Edits to a nanobody directed at a cyclophilin-like protein

The target was a cyclophilin-like domain-containing protein from Eubacteriales.

Target sequence: MADNQIRVTVGSSSFIVNLEDNETAKALREMLADEDLTISASNYGGFEKVCQLGKTLPRNDNQITTEAGDVMLYSGNQIVFFYGANSWSYTKIGKVEASSIEELENVLSGSETEVILSLK

Starting nanobody, numbered sequentially along the chain: EVQLVESGGGLVQPGGSLTLSCAASGSIVSDNTVAWYRQAPGKKRELVAGILTDDRLVYADSVKGRFTISRDNAKNSVYLQMNSLRAEDTAVYYCAVFEKRDGLKEHWGQGTLVTVSS

Predicted structure:
């Protein structure tokens, strides 16, 4: 797996996220170098899965209209995986690898309440 | 407490039209994502149409070209114009408003039934 990539696992499915070249994505990758993260997740609005990080990452928020595959930091402490559109103030973390985007709604919209982030 | 009340549902023949209305009891329509969802019996609730905070419109593929979402900020109201209705459009339609300013909040109406049948 490339140095700018992370793996996201939801239930029995997983996908790769290509990270932005920014302080937020760098801080996230450093956390994962220490250990995998299993984080609490919930669906919001039918277009995003919101994961409680339990820590604050560096923020550089901008108004962004999202699309399926976008991965954003919301409010400094929540990682959000989009499978639909919304518009709000976010810091971009990365983008789901293009080959996985068509299946994201099926993977993310379910009732799973945990998401695992890893470098492997 | 903000309330959303849908109206305009009913029985209509295929090819017909309906306009759904959603009235909000507070001033929450202009600054938030607003949307219409629908749920047919035995199916998951699905997004039909939405207006994002930057005024971009979104539509489900199954309704593009037939449905139009709009809002009237002065009346705190959201509308869904439904044309060329099909049997597959039969569902309970829900209005929703999604706030993010002071935490993640969802407001939902109780729904209005649309039945498309000959």
């Amino acid at each position: 797996m490339a140095d700018n990539q992370i793996r996201v696992t939801v239930g029995s499915s997983s996908f790769i996220v290509n990270l932005e070249d920014n302080e937020t994505a760098k801080a996230l990758r450093e956390m994962l170098a220490d250990e995998d993260l299993t984080i609490s997740a919930s669906n919001y609005g039918g277009f995003e899965k919101v994961c409680q990080l339990g820590k604050t990452l560096p923020r550089n928020d901008n108004q962004i209209t999202t699309e399926a595959g976008d991965v954003m930091l919301y409010s400094g402490n929540q990682i959000v995986f989009f499978y639909g559109a919304n518009s709000w103030s976010y810091t971009k973390i990365g983008k789901v690898e293009a080959s996985s985007i068509e299946e994201l709604e099926n993977v993310l919209s379910g009732s799973e309440t945990e998401v695992i982030l890893s470098l492997k | 407490e903000v309330q959303l009340v849908e109206s305009g549902g009913g029985l209509v023949q295929p090819g017909g039209s309906l306009t759904l209305s959603c009235a909000a009891s507070g001033s929450i329509v202009s600054d938030n994502t607003v949307a219409w969802y629908r749920q047919a019996p035995g199916k998951k609730r699905e997004l039909v149409a939405g207006i994002l905070t930057d005024d971009r419109l979104v539509y489900a593929d199954s309704v593009k070209g037939r449905f139009t979402i709009s809002r009237d900020n002065a009346k705190n109201s959201v509308y869904l114009q439904m044309n060329s209705l099909r049997a597959e459009d039969t569902a309970v339609y829900y209005c929703a408003v999604f706030e993010k300013r002071d935490g993640l909040k969802e407001h939902w109406g109780q729904g209005t039934l649309v039945t498309v049948s000959s």

All structures were computer models, and effects on binding were predicted from them rather than measured.

Trial 1 made K100Y and K105I in the binder's CDR3 loop. Lys100 had lain against target Tyr44, Tyr74 and Trp88, with a salt bridge to Glu48 and a hydrogen bond to Tyr90. Binder Lys105 had hydrogen-bonded through its backbone to target Tyr44. In the model, the edits rendered the binder far stickier toward the target. Tyr100 kept the aromatic neighbours and hydrogen-bonded to target Glu48 and Asn86, while Ile105 kept the backbone bond. A hydrogen bond to target Ser87 also passed from binder Thr53 to Asp54. A hydroxyl-bearing ring plausibly suited this aromatic, partly polar site, although neither edit was tested alone. This design became the template, the best so far and the basis for further edits.

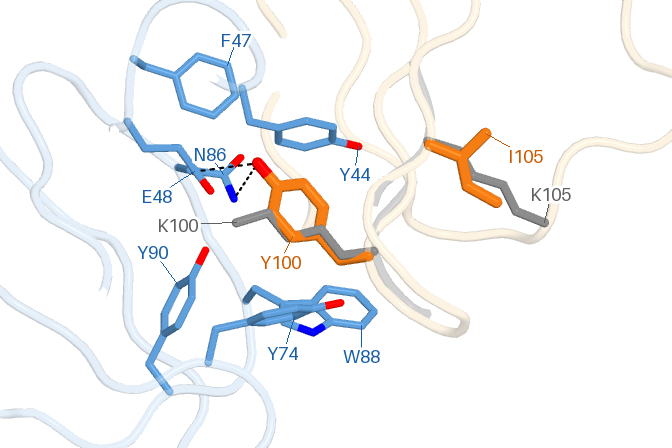
K100Y and K105I, with old side chains gray, new ones orange, and target residues, including Tyr44, Glu48 and Trp88, blue. In every panel, a dashed line is a polar contact in that particular model; the discussion ignores those that don't recur across predictions.

Trial 2 combined Y100L and R101I. Tyr100 had occupied the target's aromatic site, and Arg101 had rested on target Trp88. With these edits, binding was predicted to be much poorer than the template's. No reliable pose emerged, perhaps because leucine lacked tyrosine's flat ring and hydrogen-bonding hydroxyl.

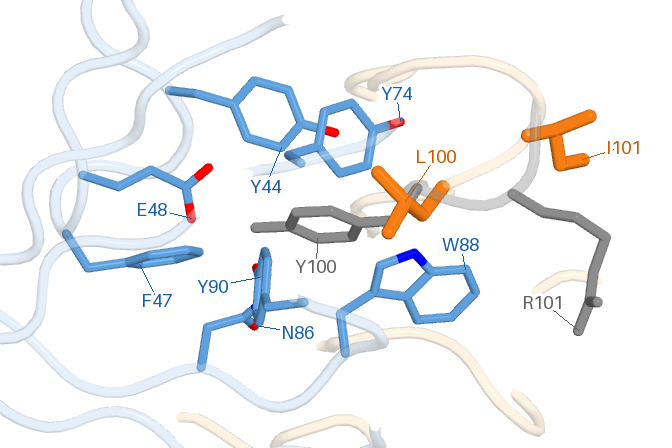
Y100L and R101I, laid onto the template's pose near target Glu48, Asn86 and Trp88.

Trial 3 made F98L and Y100K. Phe98 had contacted target Tyr44, Gly45 and Phe47, and Tyr100 had bonded to target Glu48 and Asn86. According to the model, the pair greatly diminished binding, and the binder's placement was uncertain. Since the starting design had accommodated Lys100, losing the Phe98 ring may have added to the cost.

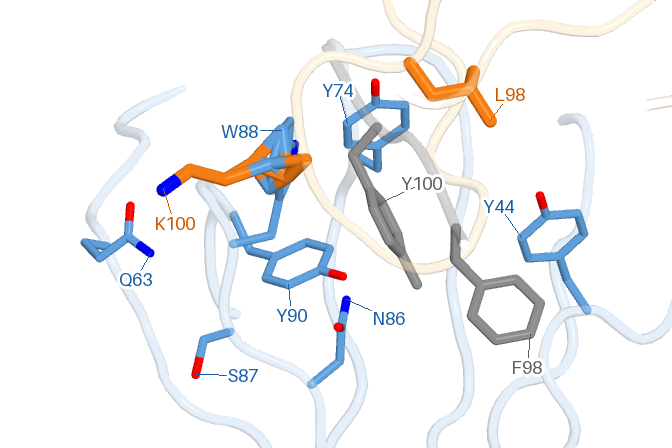
F98L and Y100K, with target Tyr44, Tyr74 and Trp88.

Trial 4 introduced G103R and I105L. Gly103 had only grazed target Tyr74, and the Ile105 backbone had bonded to target Tyr44. In predicted binding, the variant was far inferior to the template. Arg103 found no lasting partner, Leu105 kept the backbone bond, and Tyr100 traded its hydrogen bond to target Asn86 for bonding and packing with Tyr90. Replacing the flexible glycine or the β-branched isoleucine may have reshaped the loop.

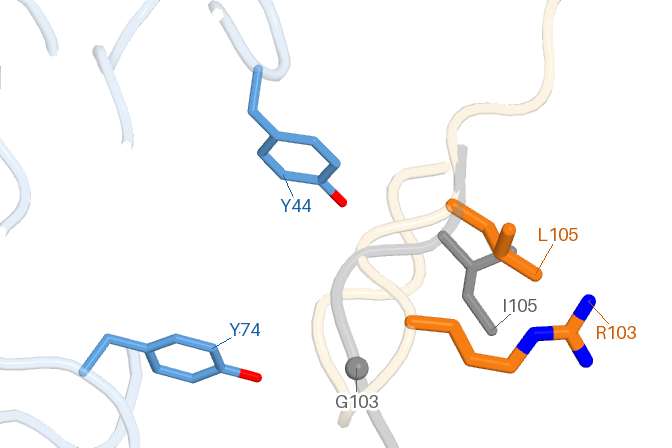
G103R and I105L, with target Tyr44 and Tyr74.

Trial 5 made D31T in CDR1 and V58T in CDR2. The old residues had merely brushed target Trp88 and Ala85, respectively. As modelled, the edits made the binder stickier than the template. Both threonines remained just as peripheral, so the contacts did not explain the gain. Both edits were carried into the new template.

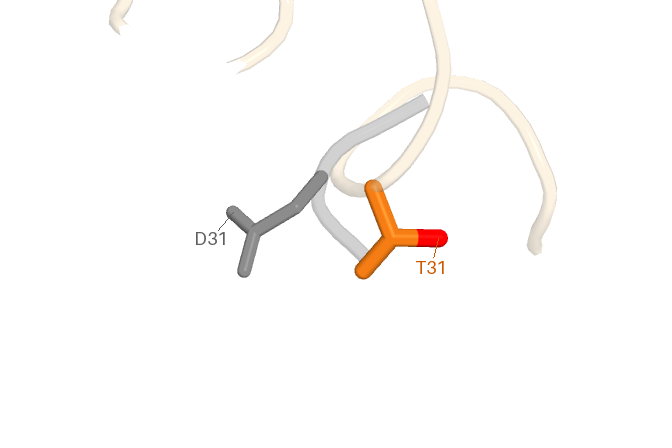
D31T, with no target residue near enough to be drawn.

Trial 6 paired Y100L with R101Y. Both old residues had touched target Trp88, and Tyr100 had also bonded to target Glu48 and Asn86. With this pair, binding was expected to be far poorer. The model gave no dependable pose, suggesting that a ring at binder position 101 could not replace the one at 100.

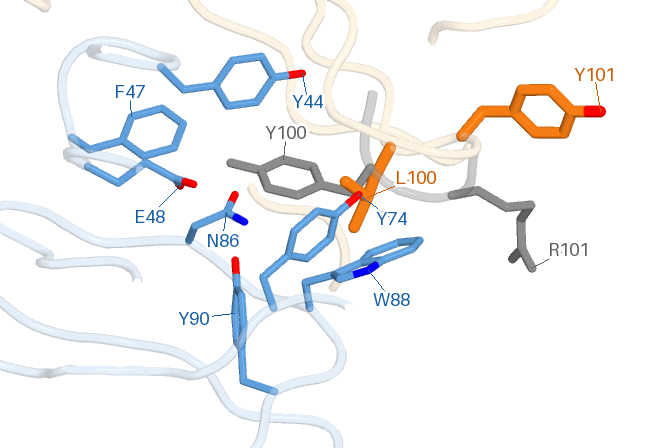
Y100L and R101Y, laid onto the template's pose near target Tyr44, Tyr74 and Trp88.

Trial 7 made T53A and D54M in CDR2. Thr53 had hydrogen-bonded to the backbone of target Ser87 and touched Trp88, while Asp54 had bonded to target Thr65 and Ser87. The model indicated sharply diminished binding, with no clear pose. Neither replacement offered a side-chain oxygen, which probably left this polar patch without its partners.

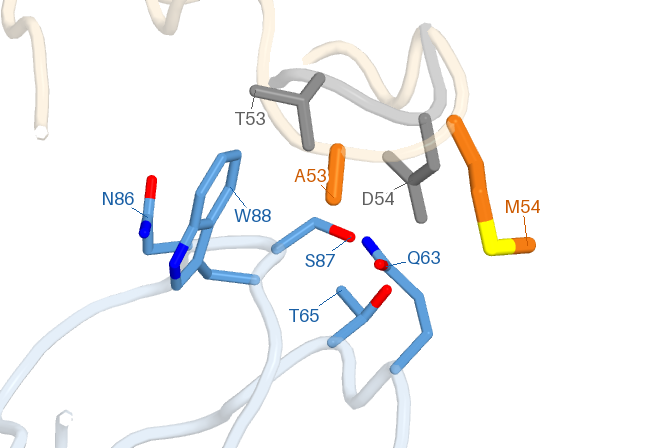
T53A and D54M, laid onto the template's pose near target Thr65, Ser87 and Trp88.

Trial 8 introduced L52I and R56A. Leu52 had covered target Ala85, Asn86 and Ser87, and Arg56 had leaned on target Thr65. For binding, the variant was computed to fall far below the template. Its contacts could not be established. Isoleucine's branching near the backbone and alanine's short reach could each have loosened the packing.

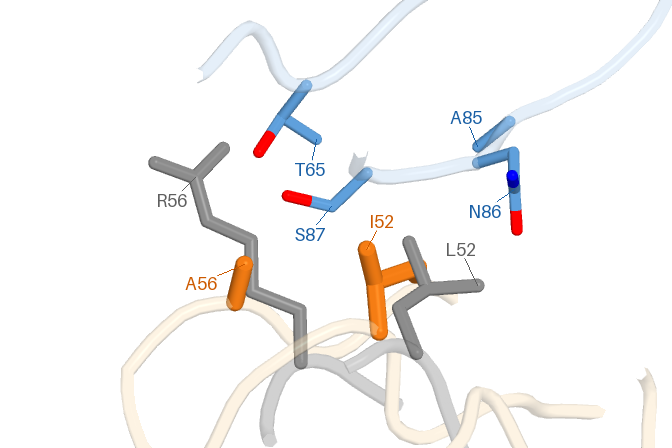
L52I and R56A, with target Thr65, Ala85, Asn86 and Ser87.

Trial 9 combined D54R and R101Y. Asp54 had bonded to target Thr65 and Ser87, and Arg101 had lain on target Trp88. In the prediction, these edits left the binder much less sticky and without a settled position. Arginine, a long hydrogen-bond donor, was probably a poor substitute for a short acceptor facing two hydroxyls.

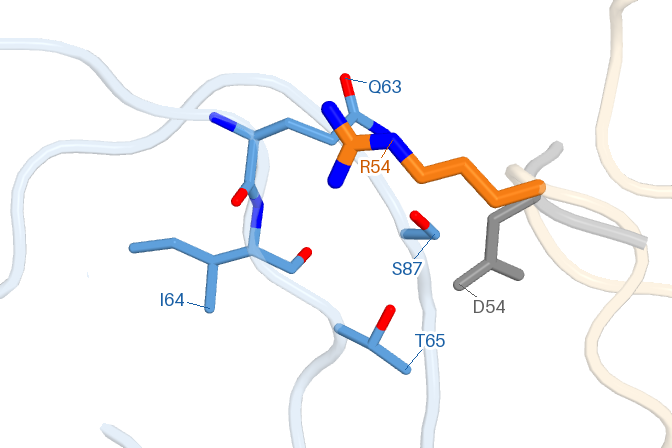
D54R, laid onto the template's pose near target Gln63, Thr65 and Ser87.

Trial 10 made E99L and Y100A. The Glu99 backbone had bonded to target Tyr44, and Tyr100 had sat among target Tyr44, Tyr74 and Trp88. Once both were replaced, predicted binding was much poorer, and no trustworthy pose was found. Alanine presumably left the aromatic site unfilled, whereas leucine could in principle have kept the backbone bond.

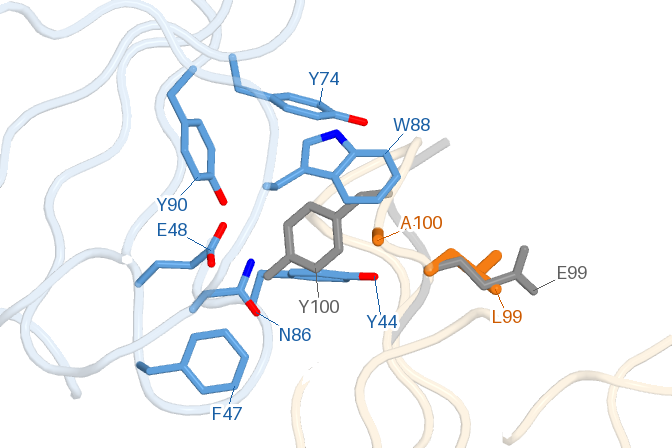
E99L and Y100A, laid onto the template's pose near target Tyr44, Tyr74 and Trp88.

Trial 11 paired L52S with G103H. Leu52 had spanned target Ala85 to Ser87, and Gly103 had skimmed target Tyr74. By the model's account, the edits greatly weakened binding. The arrangement of the complex was uncertain, but serine may have offered too little packing surface, and histidine may have strained CDR3.

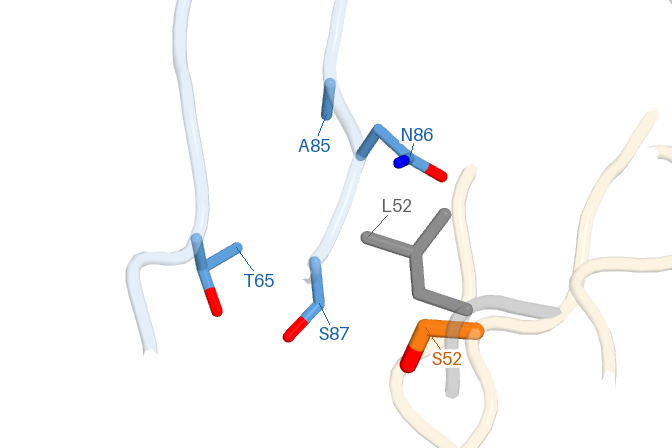
L52S, laid onto the template's pose near target Ala85, Asn86 and Ser87.

Trial 12 made Y100K and L104P. Both old residues had contacted target Tyr44 and Tyr74, with Leu104 also reaching target Val50. As a binder, the variant was predicted to be far inferior to the template, and it could not be placed reliably. Beyond the loss of the tyrosine ring, proline may have reduced hydrophobic contact and distorted the loop.

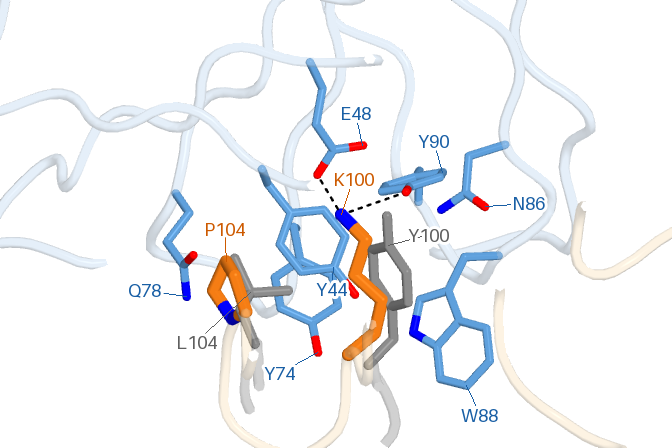
Y100K and L104P, with target Tyr44, Glu48 and Tyr74.

Trial 13 introduced L52V and D54N. Leu52 had covered target Ala85 to Ser87, and Asp54 had bonded to target Thr65 and Ser87. In the model, the pair rendered the binder far less sticky. Val52 reached only target Asn86, while Asn54 kept the bond to target Thr65 but merely touched Ser87. Binder Glu106 also lost its hydrogen bond to the backbone of target Gly45. Even conservative changes in length and charge apparently disturbed the fit.

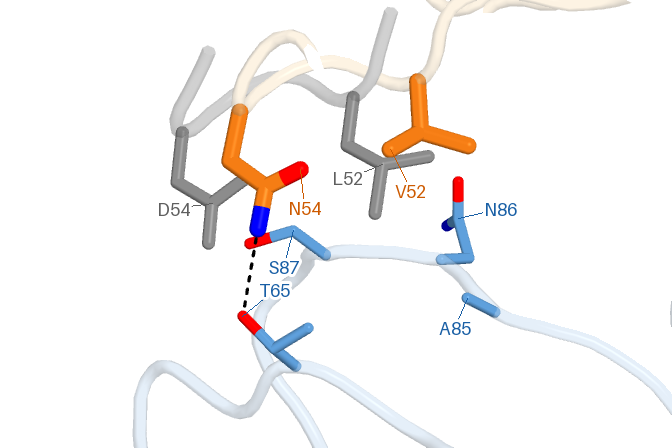
L52V and D54N, with target Thr65, Ala85, Asn86 and Ser87.

Trial 14 combined L52M and T53L. Leu52 had rested on target Ala85 to Ser87, and Thr53 had bonded to the target's Ser87 backbone. With these edits, much poorer binding was expected. No convincing pose resulted, possibly because leucine lacked threonine's hydroxyl and the two longer side chains crowded the surface.

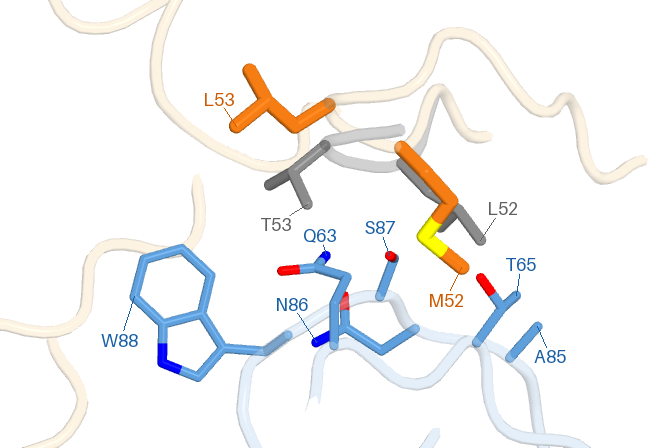
L52M and T53L, laid onto the template's pose near target Asn86, Ser87 and Trp88.

Trial 15 made T31N and L52H. Thr31 had scarcely reached target Trp88, whereas Leu52 had lain along target Ala85 to Ser87. The calculation pointed to greatly diminished binding and left the pose unresolved. A rigid, polar histidine may have fitted poorly in leucine's place, though its effect was not isolated.

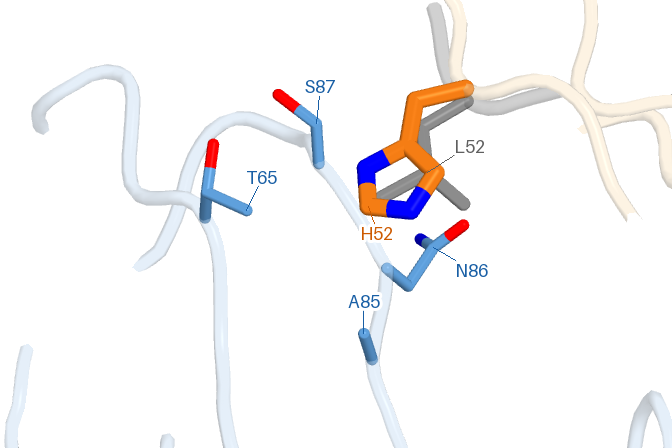
L52H, laid onto the template's pose near target Ala85, Asn86 and Ser87.

Trial 16 paired R101F with L104W. Arg101 had touched target Trp88, and Leu104 had contacted target Tyr44, Val50 and Tyr74. In modelled binding, the variant fell far short of the template. No pose was well supported. Tryptophan may have been too bulky, and the loss of arginine may also have mattered.

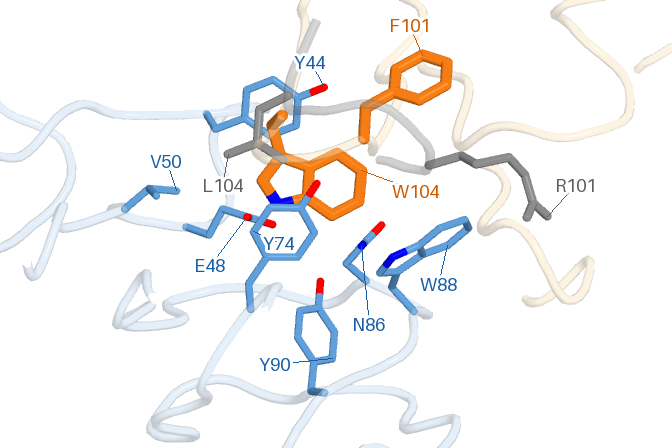
R101F and L104W, laid onto the template's pose near target Val50, Tyr74 and Trp88.

The best design came from trial 5 and carried D31T, V58T, K100Y and K105I. Its interface was modelled with confidence, and it was predicted to bind far better than the starting nanobody.

Final sequence: EVQLVESGGGLVQPGGSLTLSCAASGSIVSTNTVAWYRQAPGKKRELVAGILTDDRLTYADSVKGRFTISRDNAKNSVYLQMNSLRAEDTAVYYCAVFEYRDGLIEHWGQGTLVTVSS

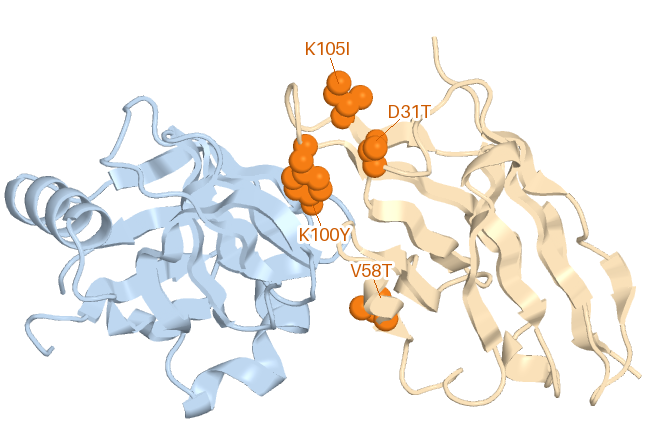
The final complex, with the target pale blue, the binder pale orange and side chains differing from the start as orange spheres.

Overall, the predictions favored a CDR3 that placed tyrosine at position 100, among target Tyr44, Tyr74 and Trp88 and within hydrogen-bonding reach of Glu48 and Asn86. On the binder, aromatic Phe98, long Arg101 and aliphatic Leu104 extended this packing, while the backbones of Glu99 and Ile105 bonded to target Tyr44. In CDR2, the predictions favored leucine at 52 over target Ala85 to Ser87, short hydrogen-bonding side chains at 53 (threonine) and 54 (aspartate), and Arg56 beside target Thr65. Binder Thr33, Tyr37 and Glu106 supplied further hydrogen bonds but were never varied.

The predictions argued against removing the rings at binder positions 98 and 100, reshaping Leu52 or Leu104, making positions 53, 54 or 101 hydrophobic, and putting a large residue in place of Gly103. Because every edit was made in a pair, these preferences for single positions remained inferences.